Side-chain replacements in a minibinder against a fungal tautomerase-like protein

The binder covered a mostly helical surface, together with an adjoining loop, on a tautomerase cis-CaaD-like domain-containing protein from Mytilinidiaceae. The surface mixed aliphatic and aromatic side chains with polar and charged ones. Every structure and outcome described here was computed, and none was measured.

Target sequence: MPFYDIHHHFPLDQTQRGEIASRITALHCTHFTTPSLFLNIRFTQDDAKNISTYVGGERVGINYIHAHIRPRKTPADSEVRELYNSLIIQIAAIWQDILGYSAYRETGSLETPMNPHSVFVLDDIAAGYEQGFLLPEAGGDKRWIEENMREFERRANAEAPCEDHDMQRLVKEIHAREDLS

Starting binder, 68 residues: MSEKEREIREDLLKLLKELFEKAPPKVQKMVEDYIKKKGGNLSNREIFILVEMLRHPENAEVLLSFLQ

Computed backbone of the complex, before any changes:
């Protein structure tokens, strides 16, 4: 139920975007027990003719990621920070794994890697609406799935022309993942 | 392998040797174990990731997990 807003200066093709999106989705689902249907990721490339990002007061093209997530209620502040830092490090490592060699091969330099300049976790999704459902609080996903399972199945079983492939994938995932069912 | 790819490989192997000696013992073992597992059959991308593990020990476990 997160929204990952990925801004990049370094060009990405559809294969690279797809791989980044797939691996961030899997990472988030493992960290937070979230159904993958409710993972939203957007890529935005900057305008090379009109770079609008500034670092240290200097205009520079950067790659950066804002991970918008639902606020977590408990645990202690140090535990929450460790969880977010773990997520951040793994997102940066996914980027390095997919893109770092390509960038190194092109430039011959390990200095000032463009990938990523920054990764921020923003726990600012106070409420949401996705796929026709009001979203649960963070950590309430399993109960929310139980409460809505009949409607998920009804939509997944809809016939042409009302087929709902998203709900079909969701129902399949719920049955396959022990942590959701 | 192209001449460009061979040059990249040579540079990466040099970096790997230089960085290895300065890395924490835990990361040294991770790199050694992976190289041994692969029987020395490493792509340039794999060598690059090993270099990054040595440069960023805090990320080494995560980076290694992606070489599966």
């Amino acid at each position: 139920m997160p929204f990952y807003d990925i801004h990049h200066h370094f060009p990405l093709d559809q294969t690279q975007r797809g791989e980044i999106a797939s691996r961030i989705t899997a990472l988030h689902c493992t960290h937070f027990t979230t159904p993958s249907l409710f993972l939203n990721i957007r890529f935005t490339q900057d305008d090379a003719k009109n770079i609008s990002t500034y670092v240290g007061g200097e205009r520079v093209g950067i790659n950066y990621i804002h991970a918008h997530i639902r606020p977590r209620k408990t645990p202690a502040d140090s535990e929450v920070r460790e969880l977010y830092n773990s997520l951040i490090i793994q997102i940066a490592a996914i980027w390095q794994d997919i893109l770092g060699y390509s960038a190194y091969r092109e430039t011959g330099s390990l200095e000032t890697p463009m990938n990523p300049h920054s990764v921020f976790v923003l726990d600012d999704i106070a409420a949401g609406y996705e796929q026709g459902f009001l979203l649960p609080e963070a950590g309430g996903d399993k109960r929310w799935i139980e409460e809505n399972m009949r409607e998920f199945e009804r939509r997944a079983n809809a016939e042409a022309p009302c087929e709902d492939h998203d709900m079909q994938r969701l129902v399949k995932e719920i049955h396959a993942r022990e942590d959701l069912s | 392998m192209s001449e460009k790819e061979r040059e990249i490989r040579e540079d990466l192997l040099k970096l790997l040797k230089e960085l290895f000696e300065k890395a924490p013992p835990k990361v040294q073992k991770m790199v050694e174990d992976y190289i041994k597992k692969k029987g020395g059959n490493l792509s340039n991308r794999e060598i690059f990731i090993l270099v990054e593990m040595l440069r960023h020990p805090e990320n080494a476990e995560v980076l290694l997990s992606f070489l599966q």

The binder faced the target with helices 1, 3 and 4. Each design replaced one or two binder residues in the parent, meaning the best design up to that point, and was compared with it.

Design 1. R45F replaced a helix 3 arginine that formed a salt bridge with target D97, hydrogen-bonded to its backbone and lay against target Y101. The change was computed to be strongly unfavorable. The binder could no longer be placed reliably, probably because phenylalanine supplies neither the charge nor the hydrogen-bond donors that suited the aspartate.

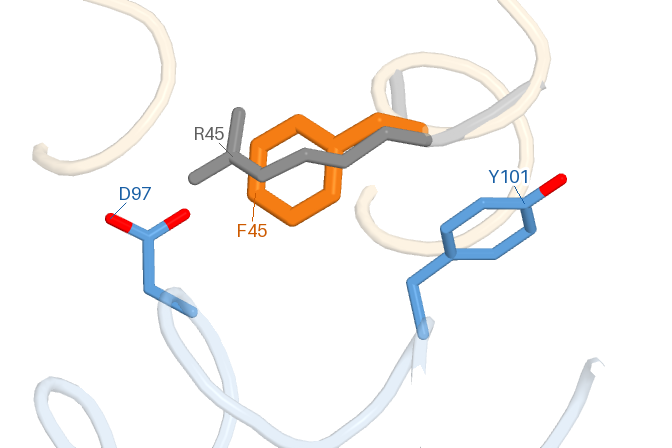
R45F laid onto the parent's pose near target D97 and Y101, with the old side chain gray, the new one orange and target residues blue. Only one of the repeated predictions is pictured each time, with dashes for its possible hydrogen bonds; the text follows the consensus of the predictions, so the two can differ.

Design 2. E5D shortened a helix 1 glutamate that hydrogen-bonded to target Y101 and paired with target R105, while F48A removed a helix 3 ring resting on target G100, Y101, Y104 and L110. Together they were computed to be highly unfavorable, leaving the binding position uncertain. Shorter polar reach, lost nonpolar surface or both could have been responsible.

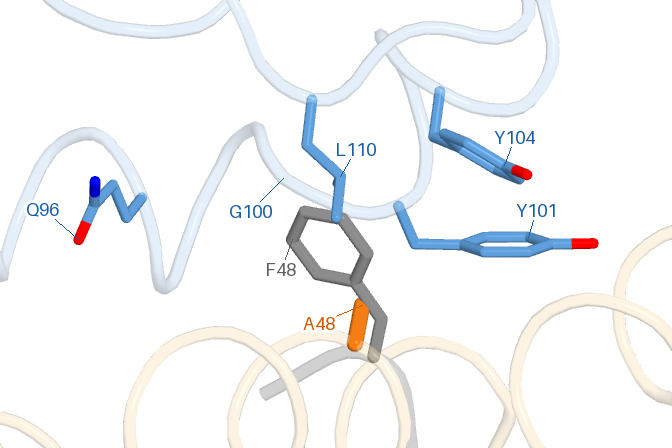
F48A with target Q96, G100, Y101, Y104 and L110.

Design 3. L15E replaced a helix 1 leucine touching target L110, and H56F a loop histidine with no steady target partner. The pair was computed to be favorable and became the parent. E15 still met L110, and F56 grazed target Q96 and N115. Binder V51 also reached L110, and binder N59 gained a hydrogen bond to Q96. A closer fit around these residues may have helped, but neither replacement could be credited alone.

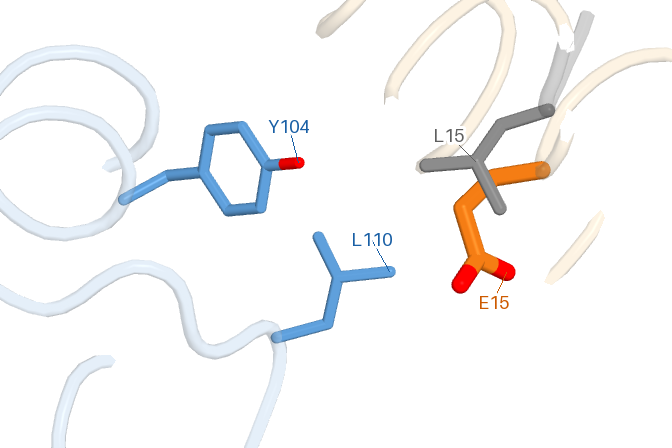
L15E with target Y104 and L110.

Design 4. N44I exchanged a helix 3 asparagine lying against target Y101 for a branched hydrocarbon. The result was computed to be unfavorable. I44 still touched Y101, but binder E5 lost its hydrogen bond to that tyrosine, suggesting that isoleucine disturbed the polar surroundings.

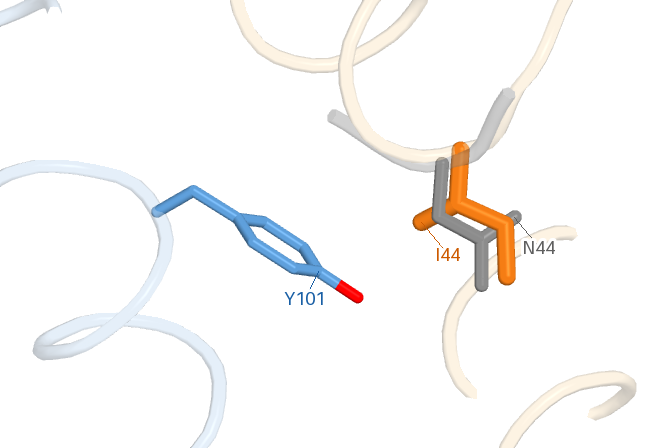
N44I with target Y101.

Design 5. L12M substituted a flexible, unbranched chain for the helix 1 leucine seated on target Y104. This was computed to be very unfavorable, and no dependable complex emerged. Since both residues are hydrophobic, leucine's particular shape may have mattered.

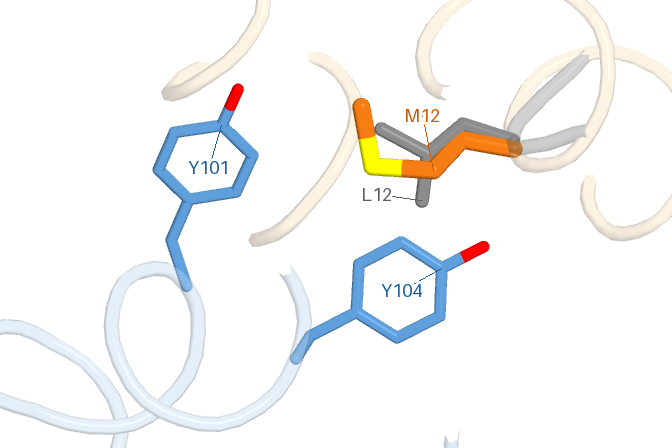
L12M laid onto the parent's pose, with target Y101 and Y104.

Design 6. D11W put a large ring system in place of a helix 1 aspartate that only brushed target Y104. Its computed effect was strongly unfavorable. The binder's placement became doubtful, perhaps because this edge of the interface could not accommodate tryptophan.

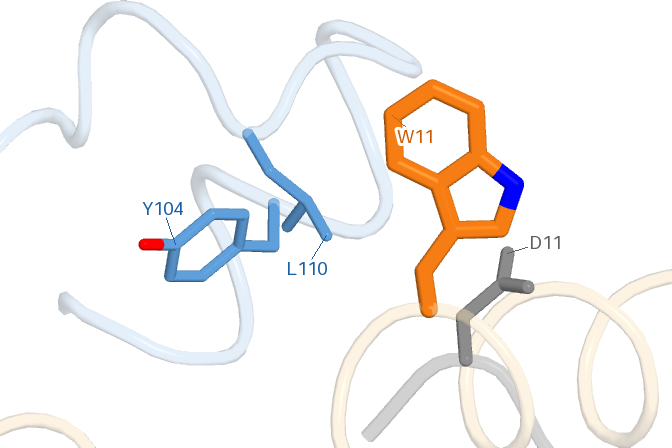
D11W with target Y104 and L110.

Design 7. L12K introduced a positive charge where helix 1 leaned on target Y104. It was computed to be unfavorable. The binder took up a different pose, with K12 just reaching target E82. As with methionine, a flexible chain apparently could not reproduce leucine's fit against the tyrosine.

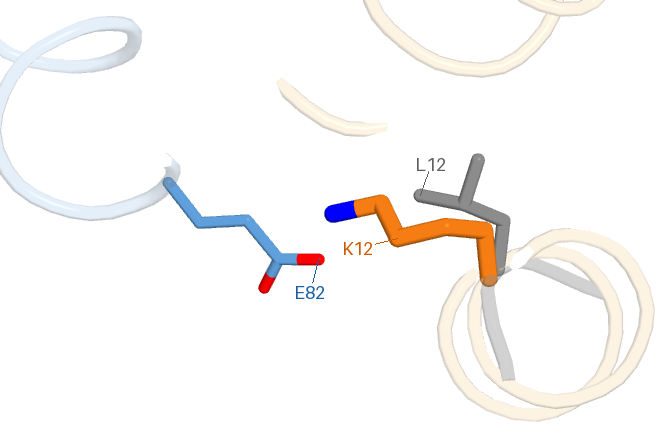
L12K near target E82, with the old binder laid onto the new pose.

Design 8. V51L enlarged a helix 3 contact with target L110, and F56L replaced the loop ring that skimmed target Q96 and N115. The combination was computed to be markedly unfavorable, with no trustworthy binding arrangement. Crowding at position 51 and loss of the ring at 56 were both possible causes.

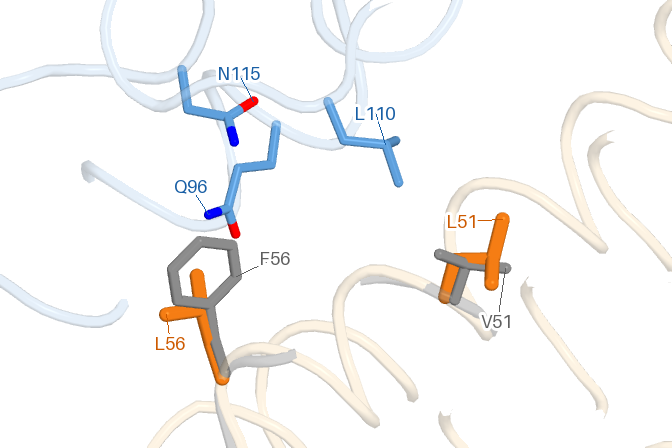
F56L and V51L laid onto the parent's pose, with target Q96, L110 and N115.

Design 9. N41K added a charge at a binder loop position that had no lasting contact with the target. The replacement was computed to be about neutral, and the parent was retained. Lysine found no partner either, which probably explained the indifference.

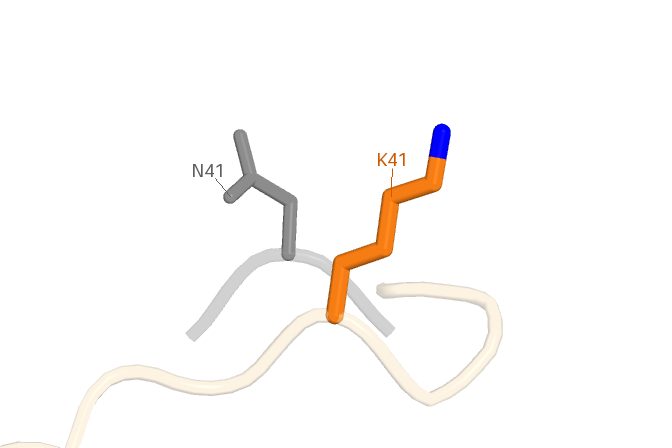
N41K, with no target residue close enough to be drawn.

Design 10. D11R and E58R reversed charges on helices 1 and 4, where the acids lightly touched target Y104 and I89, respectively. The pair was computed to be unfavorable. R11 grazed target Y104 and G108, while R58 had no steady partner. Binder I49 gained contact with target D97, and binder L63 with target I89 and Q90. However, binder N59 lost its hydrogen bond to target Q96, and binder V62 left target Q90 and A93. This reseating of helix 4 may have cost more than it gained.

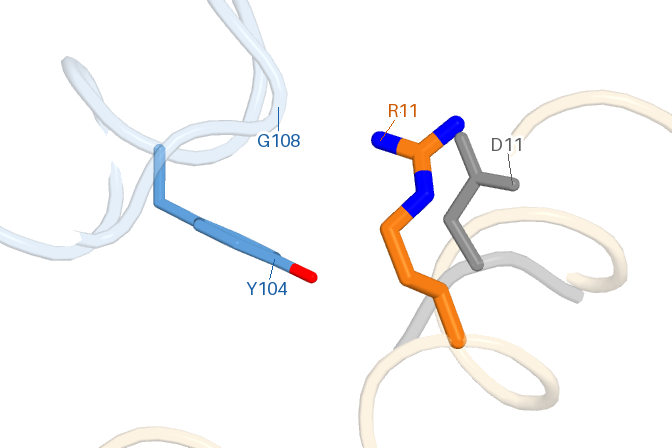
D11R with target Y104 and G108.

Design 11. E52Q neutralized a helix 3 glutamate that hydrogen-bonded to target N115. Computed to be favorable, it was carried forward. Q52 lay against target Q96 and hydrogen-bonded to it, while binder N59 gave up its own bond there. An amide can both donate and accept hydrogen bonds, which plausibly suited the glutamine, and removing a negative charge may have eased the approach to nearby target D97.

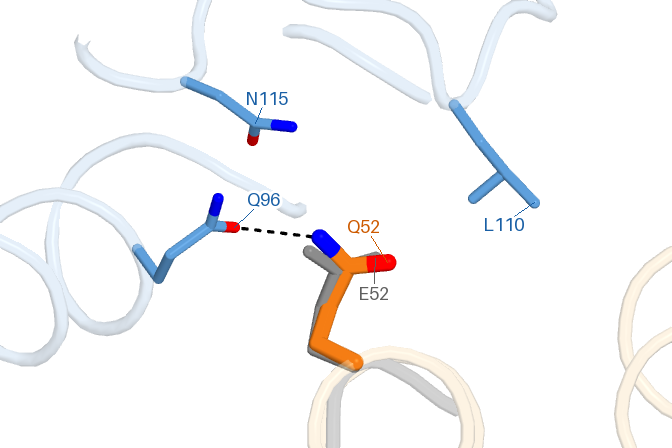
E52Q with target Q96, L110 and N115.

Design 12. N44V placed a small hydrophobic residue at the helix 3 asparagine beside target Y101. The computed outcome was strongly unfavorable. V44 kept that contact, so the contacts did not explain the penalty. Valine and isoleucine both lack the amide and branch close to the backbone, and either feature might have been unwelcome in this helix.

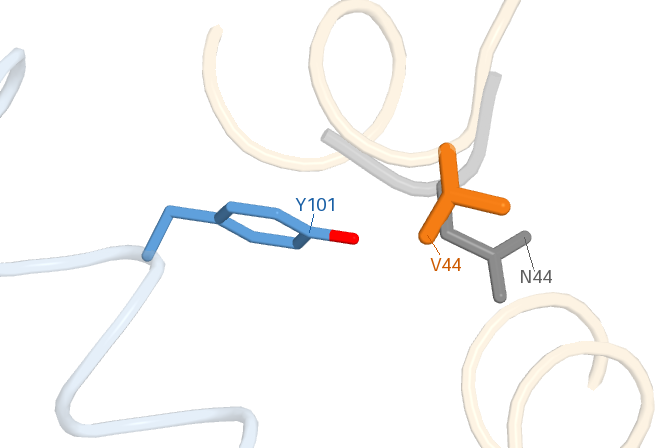
N44V with target Y101.

Design 13. F56S removed the loop ring, which by then rested on target N115, and F66K replaced a helix 4 ring covering target A93, I94 and D97. This design was computed to be highly unfavorable and gave no reliable pose. Lysine could in principle pair with D97, but the lost aromatic surface at either or both positions probably counted for more.

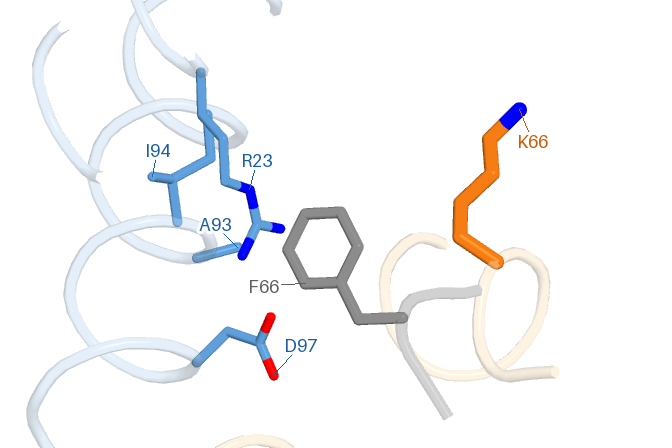
F66K laid onto the parent's pose, with target R23, A93, I94 and D97.

Design 14. E15K reversed the charge of the helix 1 residue touching target L110. The reversal was computed to be very unfavorable. K15 still touched L110, while at target Y104 binder D11 gained a hydrogen bond and binder I8 lost its contact. These shifts hardly explained so large an effect. Because leucine and glutamate had both been accommodated, the positive charge was a possible cause.

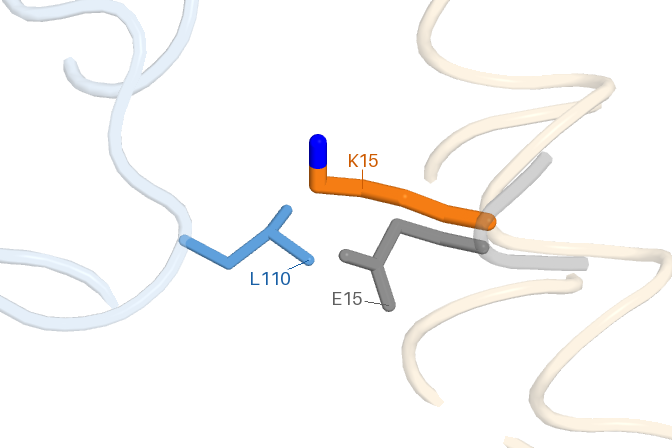
E15K with target L110.

Design 15. I49S put a small hydroxyl side chain in place of a helix 3 isoleucine that brushed target Q96 and D97. It was computed to be unfavorable. S49 hydrogen-bonded to D97, and binder R45, F48 and Q52 gained interactions with target E19, Q96 and the L110 backbone, respectively. Meanwhile, binder I8, F56 and V62 lost their respective holds on target Y104, N115 and Q90. The added polar bonds apparently did not repay the looser packing.

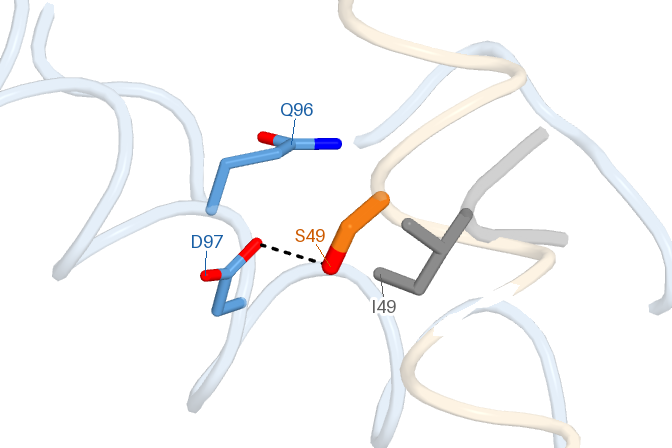
I49S with target Q96 and D97.

Design 16. N59M lengthened a helix 4 side chain that lay against target I89 and made it nonpolar. The replacement was computed to be favorable and joined the parent. M59 extended across target I89, A92, A93 and Q96. The small alanines probably left room for a flexible chain to bury more hydrophobic surface, and position 59 no longer had a hydrogen bond to lose.

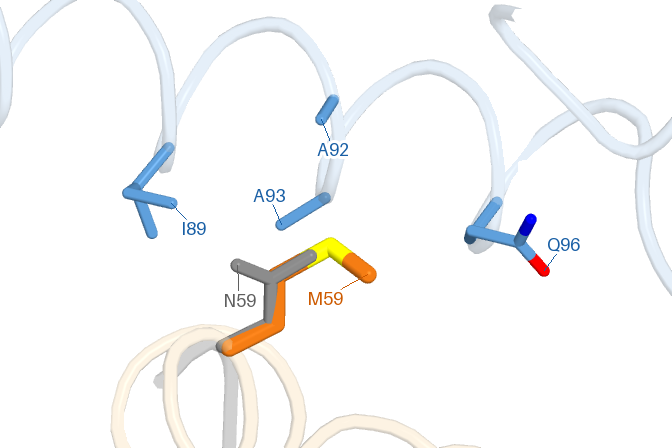
N59M with target I89, A92, A93 and Q96.

Design 17. D11Y replaced the helix 1 aspartate at the fringe of target Y104, and L63Y the helix 4 leucine on target A93. Together they were computed to be strongly unfavorable, and the binding geometry was unresolved. The result echoed D11W, although crowding at position 63 could also have contributed.

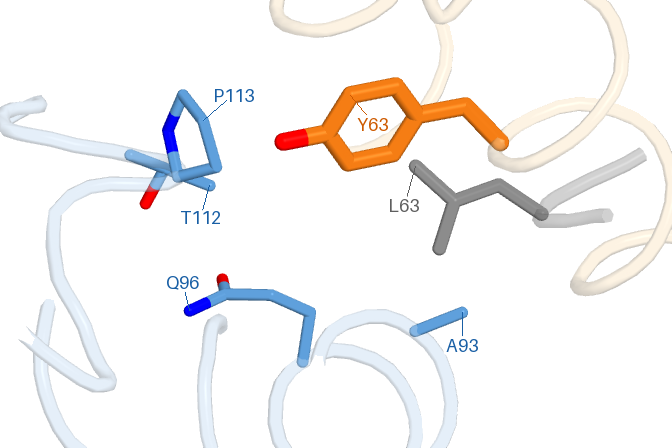
L63Y with target A93, Q96, T112 and P113.

Design 18. F48Q substituted an amide for the helix 3 ring that spanned target G100, Y101, Y104 and L110. On its own, this was computed to be very unfavorable. No credible pose remained, suggesting that the hollow over the glycine needed a broad nonpolar side chain, consistent with the design containing F48A.

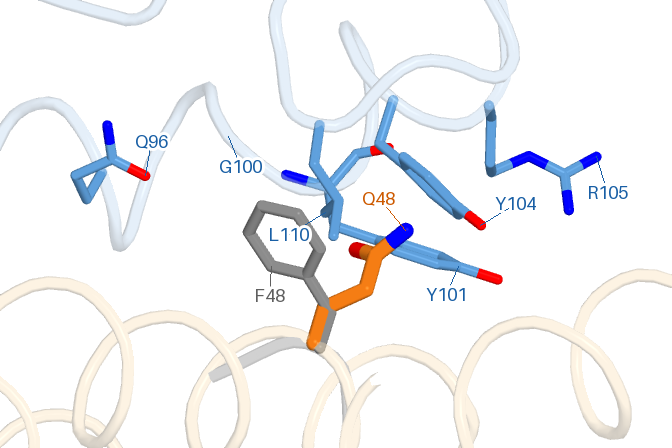
F48Q laid onto the parent's pose, with target Q96, G100, Y101, Y104, R105 and L110.

The best design overall was design 16, which carried L15E, E52Q, H56F and N59M. It was computed to be far more favorable than the starting binder, and its interface was predicted with confidence.

Final binder: MSEKEREIREDLLKELKELFEKAPPKVQKMVEDYIKKKGGNLSNREIFILVQMLRFPEMAEVLLSFLQ

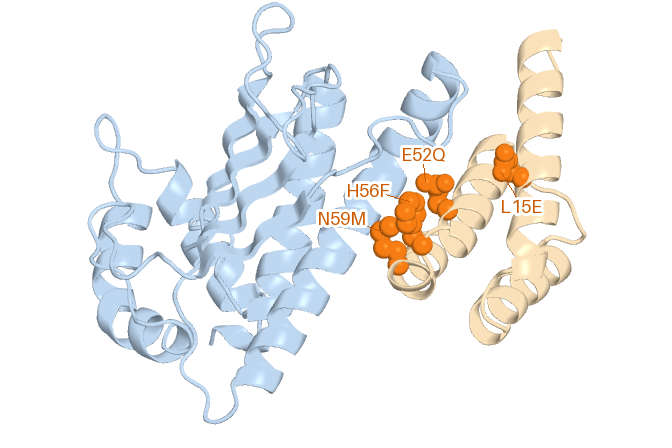
The whole final complex, with the target pale blue, the binder pale orange and side chains that differ from the start shown as orange spheres.

The predictions favored a hydrophobic center with well-matched polar groups around it. On the binder, that meant an aromatic ring at 48 over target G100, leucine at 12 against target Y104, and arginine at 45 facing target D97. Asparagine was preferred at binder position 44 beside target Y101, and glutamine at 52 opposite target Q96. Along the target stretch from I89 to I94, methionine improved on asparagine at binder position 59 and sat alongside V62, L63 and F66. The final model also paired binder E5 with target Y101 and R105, and binder R55 with target L110 and E111, although neither binder position was tested alone.

The predictions argued against branched hydrophobic residues at binder position 44, flexible chains at 12, lysine at 15, serine at 49 and a bulky ring at 11. They also disfavored the paired replacements that removed F56, alone among the rings or together with F66, without establishing the share of each position. Overall, they favored covering the target's small nonpolar residues while preserving the polar partners of its D97, Q96 and Y101.